Q: The starting design is a nanobody with this sequence: EVQLVESGGGVVQPGGSLRLSCAASGFSIEDYSMYWYRQAAGIERELIARINVIGRLTYVDSVKGRFTISRDNSENTMYLQMNSLRAEDTGLYYCAKREDLGPDDPPEYIWGQGTLVTVSS

Its target, a bacterial glycosyltransferase family 1 protein or one domain of it, reads: MRRRFMVCVDNRGYESSLEIRKLYEVLIDRVVEKHHQVRVIDESGEDYLYPEKFFAPVRLPHVTKEKLELMSA

This is the structural model for those sequences.
């Protein structure tokens, strides 16, 4: 499944699972996105469906994305 | 229809090895977190190993170093290699797929029927 990074901009109700201003890996899943949800690997290491409004897209330079992927491998 | 079928269980002496298989149909195992659970008589099912959606492995302390989870995406099959088996490993072994959930939702799993592992002399 393809992945991208998004930044958490809201963690109300999920403070133990998400940190505001932190980058998270998001699995690209167009079915759930049609329902305004995103599939996110959170602090637990499991993937869950979160409201899309809790996350904002981020545009990462190629070098930054590569470094982040090595850190999460 | 989503189905999981476990196999490879049997009777083995302490210190022995078994390899369990979990054949999946109705979905691709590479797209989901997959789990092995076991259940001893009179006890709730317990998680023993996980491979998450990005391939990270997690084991409970009691099986670390002895059990190895893996998968073959081309056969849509997950495996559990169990080495150095002990009497306390006896139980019914299940593979599971978790349904898509919010983080506060009760867990919902799809289970196989289980395969029995008996470790005795």
């Amino acid at each position: 499944m393809r992945r991208r990074f998004m930044v958490c901009v809201d963690n109300r109700g999920y403070e133990s699972s998400l940190e505001i201003r932190k980058l998270y890996e998001v699995l690209i899943d167009r079915v759930v996105e049609k329902h305004h949800q995103v599939r996110v690997i959170d602090e637990s290491g499991e993937d869950y469906l979160y409201p899309e409004k809790f996350f904002a897209p981020v545009r990462l330079p190629h070098v930054t994305k590569e470094k982040l992927e090595l850190m999460s491998a | 229809e989503v189905q999981l079928v476990e196999s490879g269980g049997g009777v083995v002496q302490p210190g022995g090895s078994l390899r369990l298989s979990c054949a999946a149909s109705g979905f691709s195992i590479e797209d989901y977190s997959m789990y092995w659970y076991r259940q001893a008589a009179g006890i709730e099912r317990e998680l023993i190993a996980r491979i998450n959606v990005i391939g990270r492995l997690t084991y409970v302390d009691s099986v670390k170093g002895r059990f190895t989870i893996s998968r073959d995406n081309s056969e849509n099959t997950m495996y559990l290699q169990m080495n150095s088996l002990r009497a306390e490993d006896t139980g019914l072994y299940y593979c599971a797929k978790r349904e898509d959930l919010g983080p506060d939702d009760p867990p919902e799993y799809i289970w196989g029927q289980g395969t029995l592992v008996t470790v005795s002399s």

How does the binder sit?

A: All structures and binding effects here come from computation, with nothing measured. Binder residues S33 and Y35 in CDR1, R50 in CDR2 and R98 in CDR3 converge on target E46. Nearby, binder V53 and I54 rest against target I41, while CDR3 runs along the target's D47 to Y50 strand and reaches its Y14.

Q: Taking that design as the template, what does I54E/D100Y do?

A: Predicted binding is much weaker. In the template, I54 lies against target R3 and I41, and CDR3's D100 forms a salt bridge with target R39. The variant has no reliable placement, and neither edit can be blamed alone.

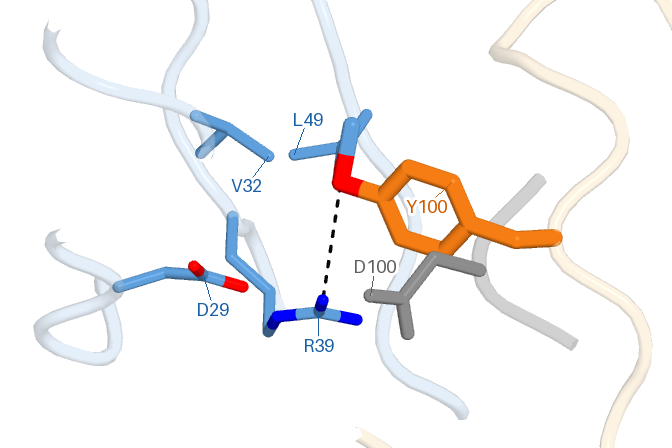
D100Y near target D29, R39 and L49, with the old side chain gray, the new one orange and target residues blue. Throughout, dashed lines are the polar contacts of just the one model drawn; the description keeps to bonds found in a majority of the models.

Q: And R98Y?

A: It comes out far behind. Arginine pairs with target E46, hydrogen-bonds to the backbone of target D47 and leans on target Y48. Tyrosine lacks the positive charge, which may be why no convincing complex emerges.

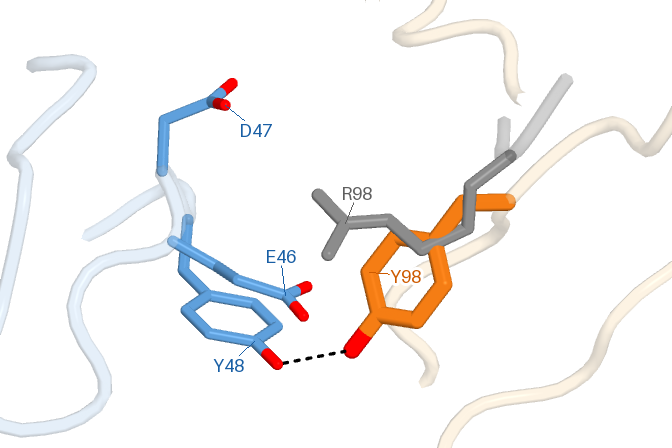
R98Y beside target E46, D47 and Y48.

Q: What about I54Y?

A: The modelled interaction gets weaker. The ring may be too bulky for isoleucine's place against target R3 and I41, though the variant's pose is too uncertain to tell.

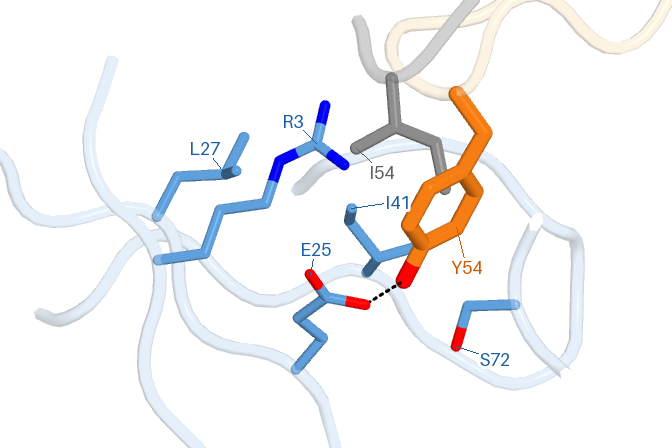
I54Y with target R3, E25, L27 and I41.

Q: How does R56I in CDR2 fare?

A: Predicted binding is about the same, so the template stays. Arginine touches target S72 and hydrogen-bonds to its backbone, whereas isoleucine only grazes it. That bond seems dispensable.

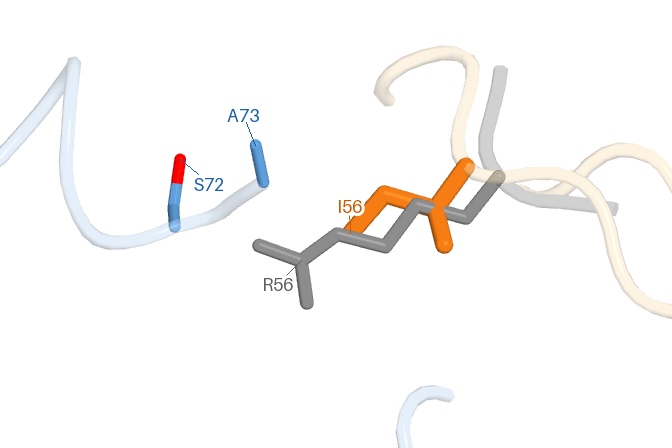
R56I next to target S72 and A73.

Q: What happens with I54A/D104L?

A: This variant comes out ahead and becomes the template. Alanine retains only faint contact with target R3 and I41, while CDR3's L104 lies against target Y14, as aspartate did. A nonpolar side chain plausibly suits that ring better, but this pair alone cannot assign credit.

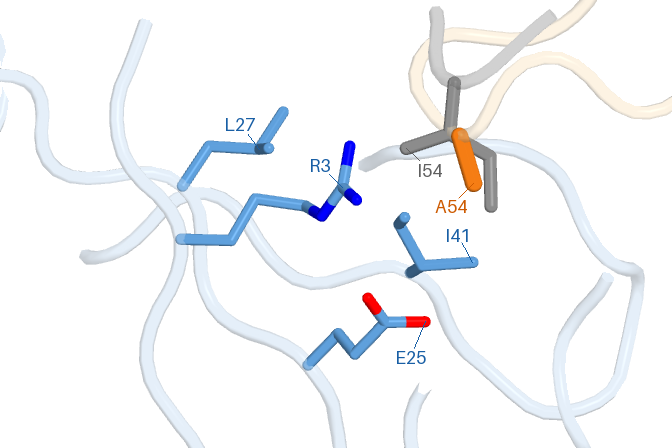
I54A among target R3, E25, L27 and I41.

Q: What does S33R do on that template?

A: It is predicted to impair binding severely. The small serine hydrogen-bonds to target E46 and D47. Arginine complements their charge, yet the binder finds no dependable position, perhaps for lack of room.

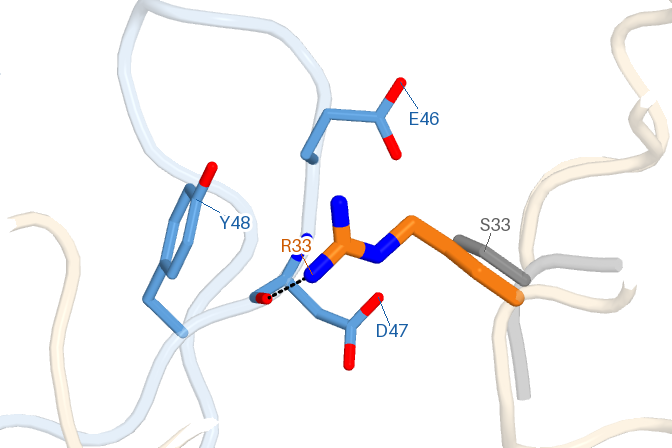
S33R by target E46, D47 and Y48.

Q: And D31Q/R98A?

A: Predicted binding is far weaker, with no trustworthy pose. In the template, CDR1's D31 touches target M1 and bonds to its backbone, while R98 pairs with target E46. Losing arginine is the likelier cause given R98Y, but D31Q is not tested separately.

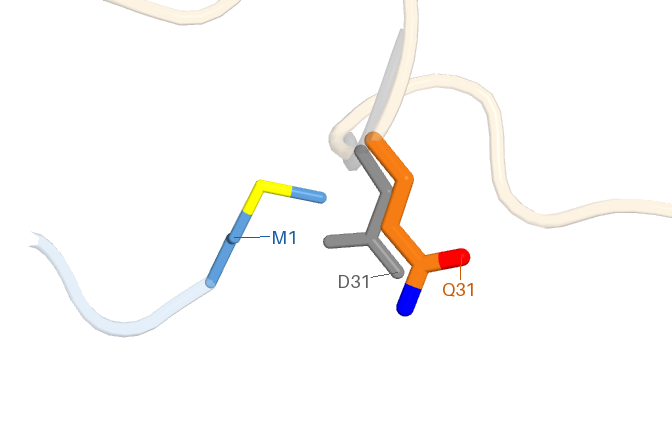
D31Q alongside target M1.

Q: What about P103K in CDR3?

A: It falls far behind in the prediction. Proline nestles among target Y14, Y48 and Y50. A flexible, charged lysine probably suits this aromatic patch poorly, although its own contacts cannot be established.

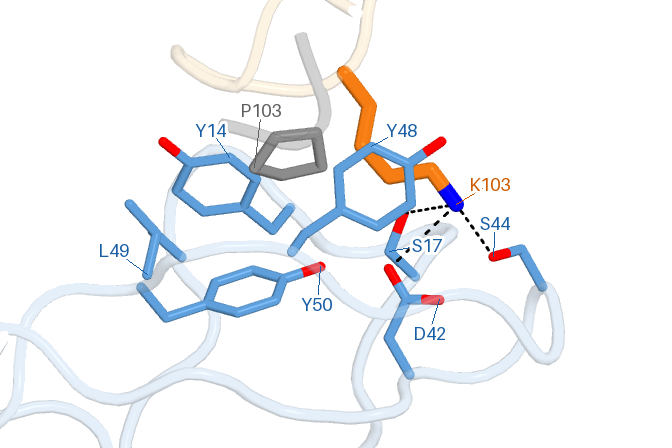
P103K amid target Y14, Y48 and Y50.

Q: How does A54V compare?

A: It comes out roughly level, and alanine stays. Valine makes fuller contact with target R3 and I41, to no evident benefit.

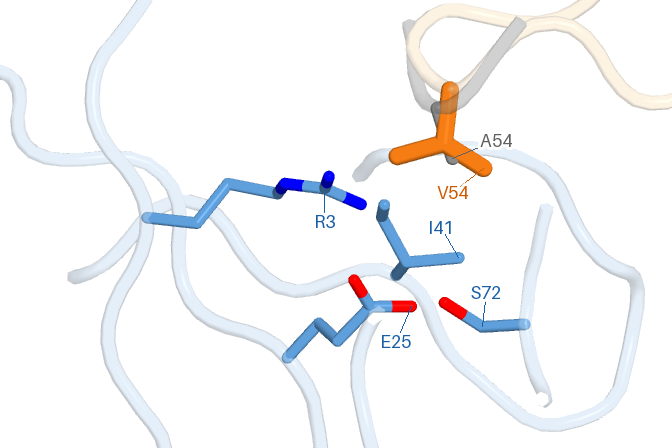
A54V near target R3, E25 and I41.

Q: And A54T?

A: The modelled interaction hardly changes. Threonine rests on target R3, while binder V53 loses contact with target D47 and binder R56 loses its bond to target S72. The edit is not kept.

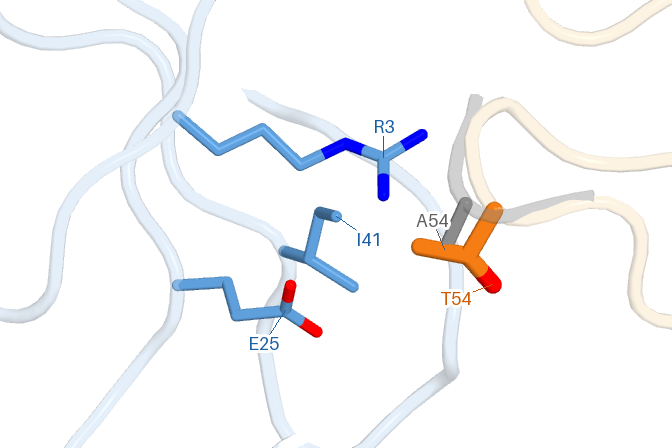
A54T with target R3, E25 and I41.

Q: What does R98Q give?

A: Much weaker predicted binding, without a credible pose. Glutamine can donate hydrogen bonds but cannot replace the salt bridge to target E46, so polarity alone appears insufficient.

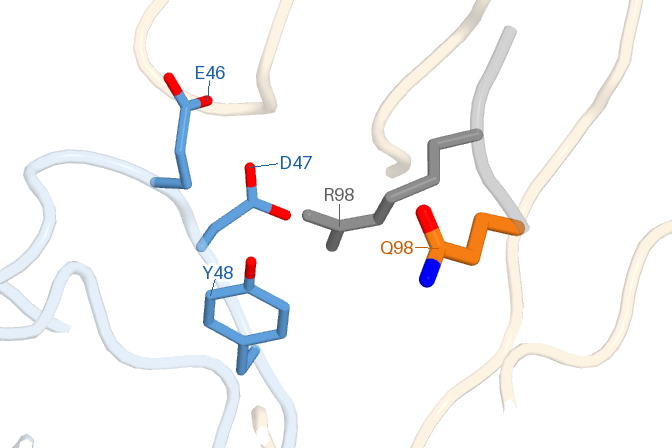
R98Q near target E46, D47 and Y48.

Q: What about the reversal, A54I?

A: Predicted binding is essentially unchanged, and the template keeps alanine. Isoleucine regains its contacts with target R3 and I41. Since this variant differs from the start only by D104L, that edit probably accounts for the earlier gain.

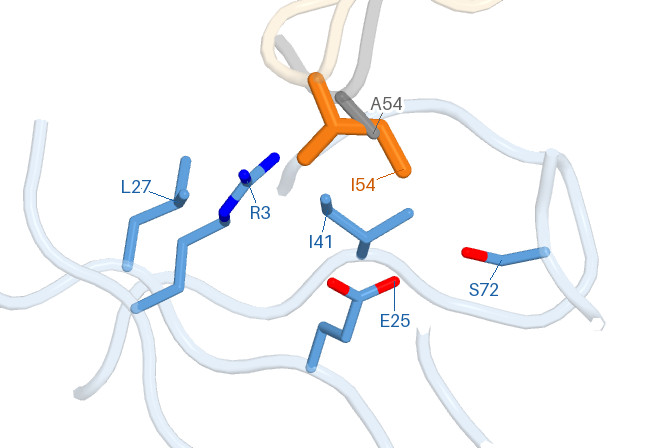
A54I beside target R3, E25, L27 and I41.

Q: How does L101E in CDR3 fare?

A: The modelled interaction gets stronger, and the edit joins the template. Glutamate preserves the backbone-to-backbone hydrogen bond with target L49 and adds a salt bridge to target R39, a plausible source of the gain.

Other shifts may contribute. Binder D31 and Y32 pick up target R30, and binder R50 bonds to the backbone of target S44. Binder D100 no longer sits near the like charge of target D29, although hydrogen bonds from binder D31 to target M1 and binder S33 to target D47 disappear.

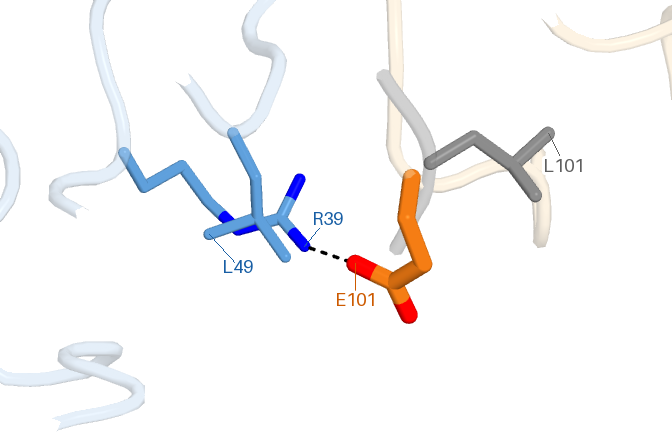
L101E with target R39 and L49.

Q: And its neighbour, G102F?

A: That is predicted to impair binding. Glycine only brushes target Y48 and L49. Phenylalanine settles against the latter, but binder P103 loses target Y14 and Y50, and binder L104 also loses that Y14. The added bulk seems to lift the loop off the aromatic patch.

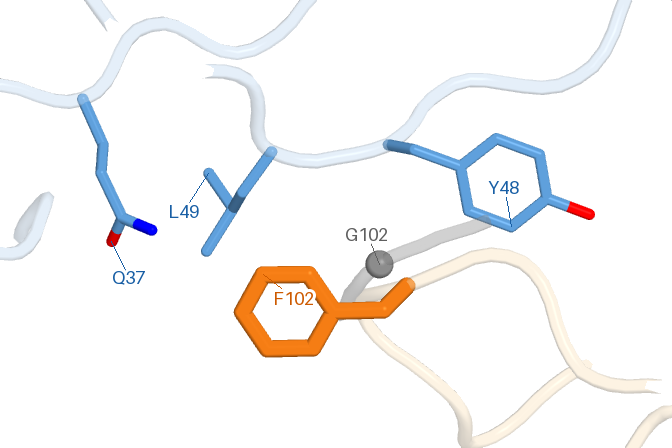
G102F by target Q37, Y48 and L49.

Q: What happens with R50S?

A: It comes out far behind. Arginine forms a salt bridge with target E46 and also contacts target S44 and G45. Serine is neutral and probably too short to substitute, and the binder's placement becomes uncertain.

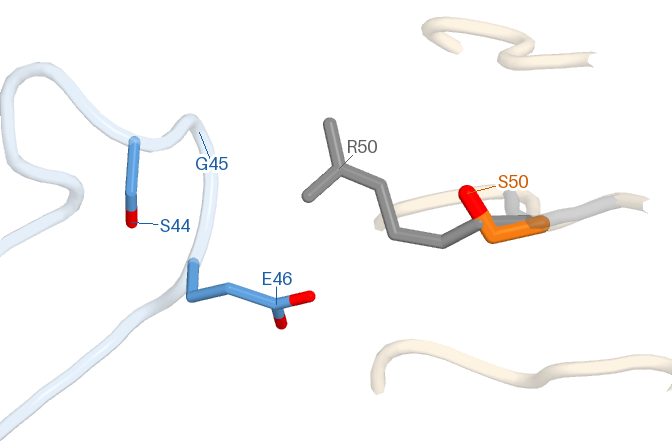
R50S laid onto the earlier design's pose, with target S44, G45 and E46.

Q: What about Y35K?

A: Predicted binding is stronger, making this the new template. Tyrosine touches and hydrogen-bonds to target E46, whereas lysine forms a salt bridge with it. That carboxylate apparently welcomes another positive partner alongside binder R50 and R98.

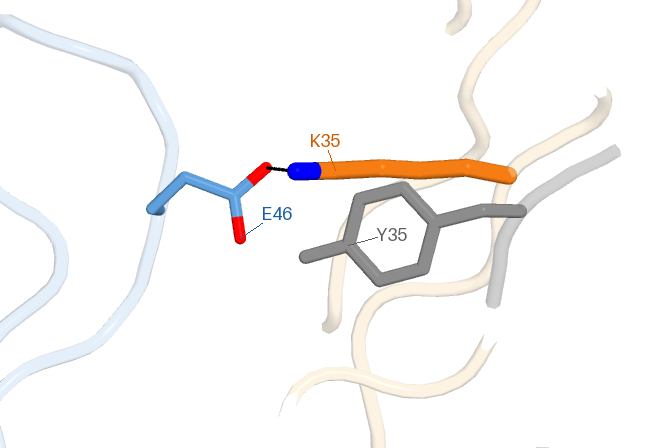
Y35K next to target E46.

Q: How does S33R/G55R do?

A: The modelled interaction gets much weaker, leaving no clear pose. S33 hydrogen-bonds to target E46 in the template, while CDR2's G55 has no lasting target contact. S33R was already damaging alone, so the effect of G55R remains unknown.

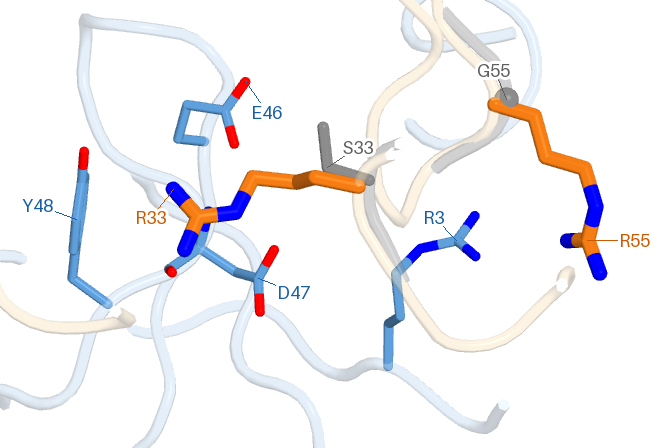
S33R/G55R laid onto the earlier design's pose, with target R3, E46, D47 and Y48.

Q: And R56Q/L104Y?

A: The pair comes out behind and is dropped. Glutamine bonds to the backbone of target S72, which arginine only skims in this template. Tyrosine keeps leucine's contact with target Y14 and adds hydrogen bonds to target G13 and S16, while binder A54 loses target R3. These mostly added contacts do not explain the decline.

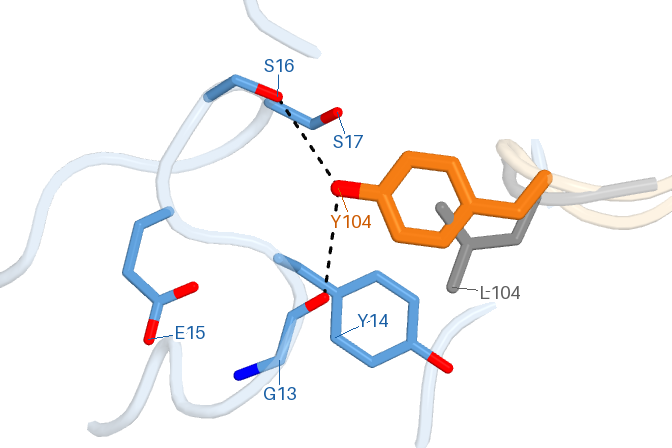
L104Y near target G13, Y14 and S16.

Q: Which design is best overall?

A: The one carrying Y35K/I54A/L101E/D104L. Its predicted binding is far stronger than the starting design's, with moderate confidence in the interface. Its sequence is: EVQLVESGGGVVQPGGSLRLSCAASGFSIEDYSMKWYRQAAGIERELIARINVAGRLTYVDSVKGRFTISRDNSENTMYLQMNSLRAEDTGLYYCAKREDEGPLDPPEYIWGQGTLVTVSS

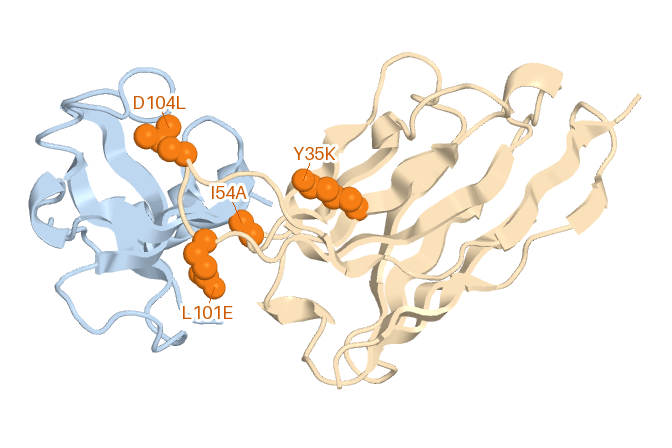
The whole final complex, with the target pale blue, the binder pale orange and side chains that differ from the start as orange spheres.

Q: What does this target want from a binder?

A: The predictions favor positive side chains around target E46, supplied by binder K35, R50 and R98, with a small serine at 33. In CDR3 they favor glutamate at 101 facing target R39, proline at 103 among the target's tyrosines, and probably leucine at 104 against target Y14. Binder position 54 accepts alanine, valine, threonine or isoleucine, and 56 tolerates isoleucine.

They disfavor replacing binder R50 or R98, putting arginine at 33 or lysine at 103, and adding aromatic bulk at 54 or 102. Extra contacts alone do not ensure stronger predicted binding.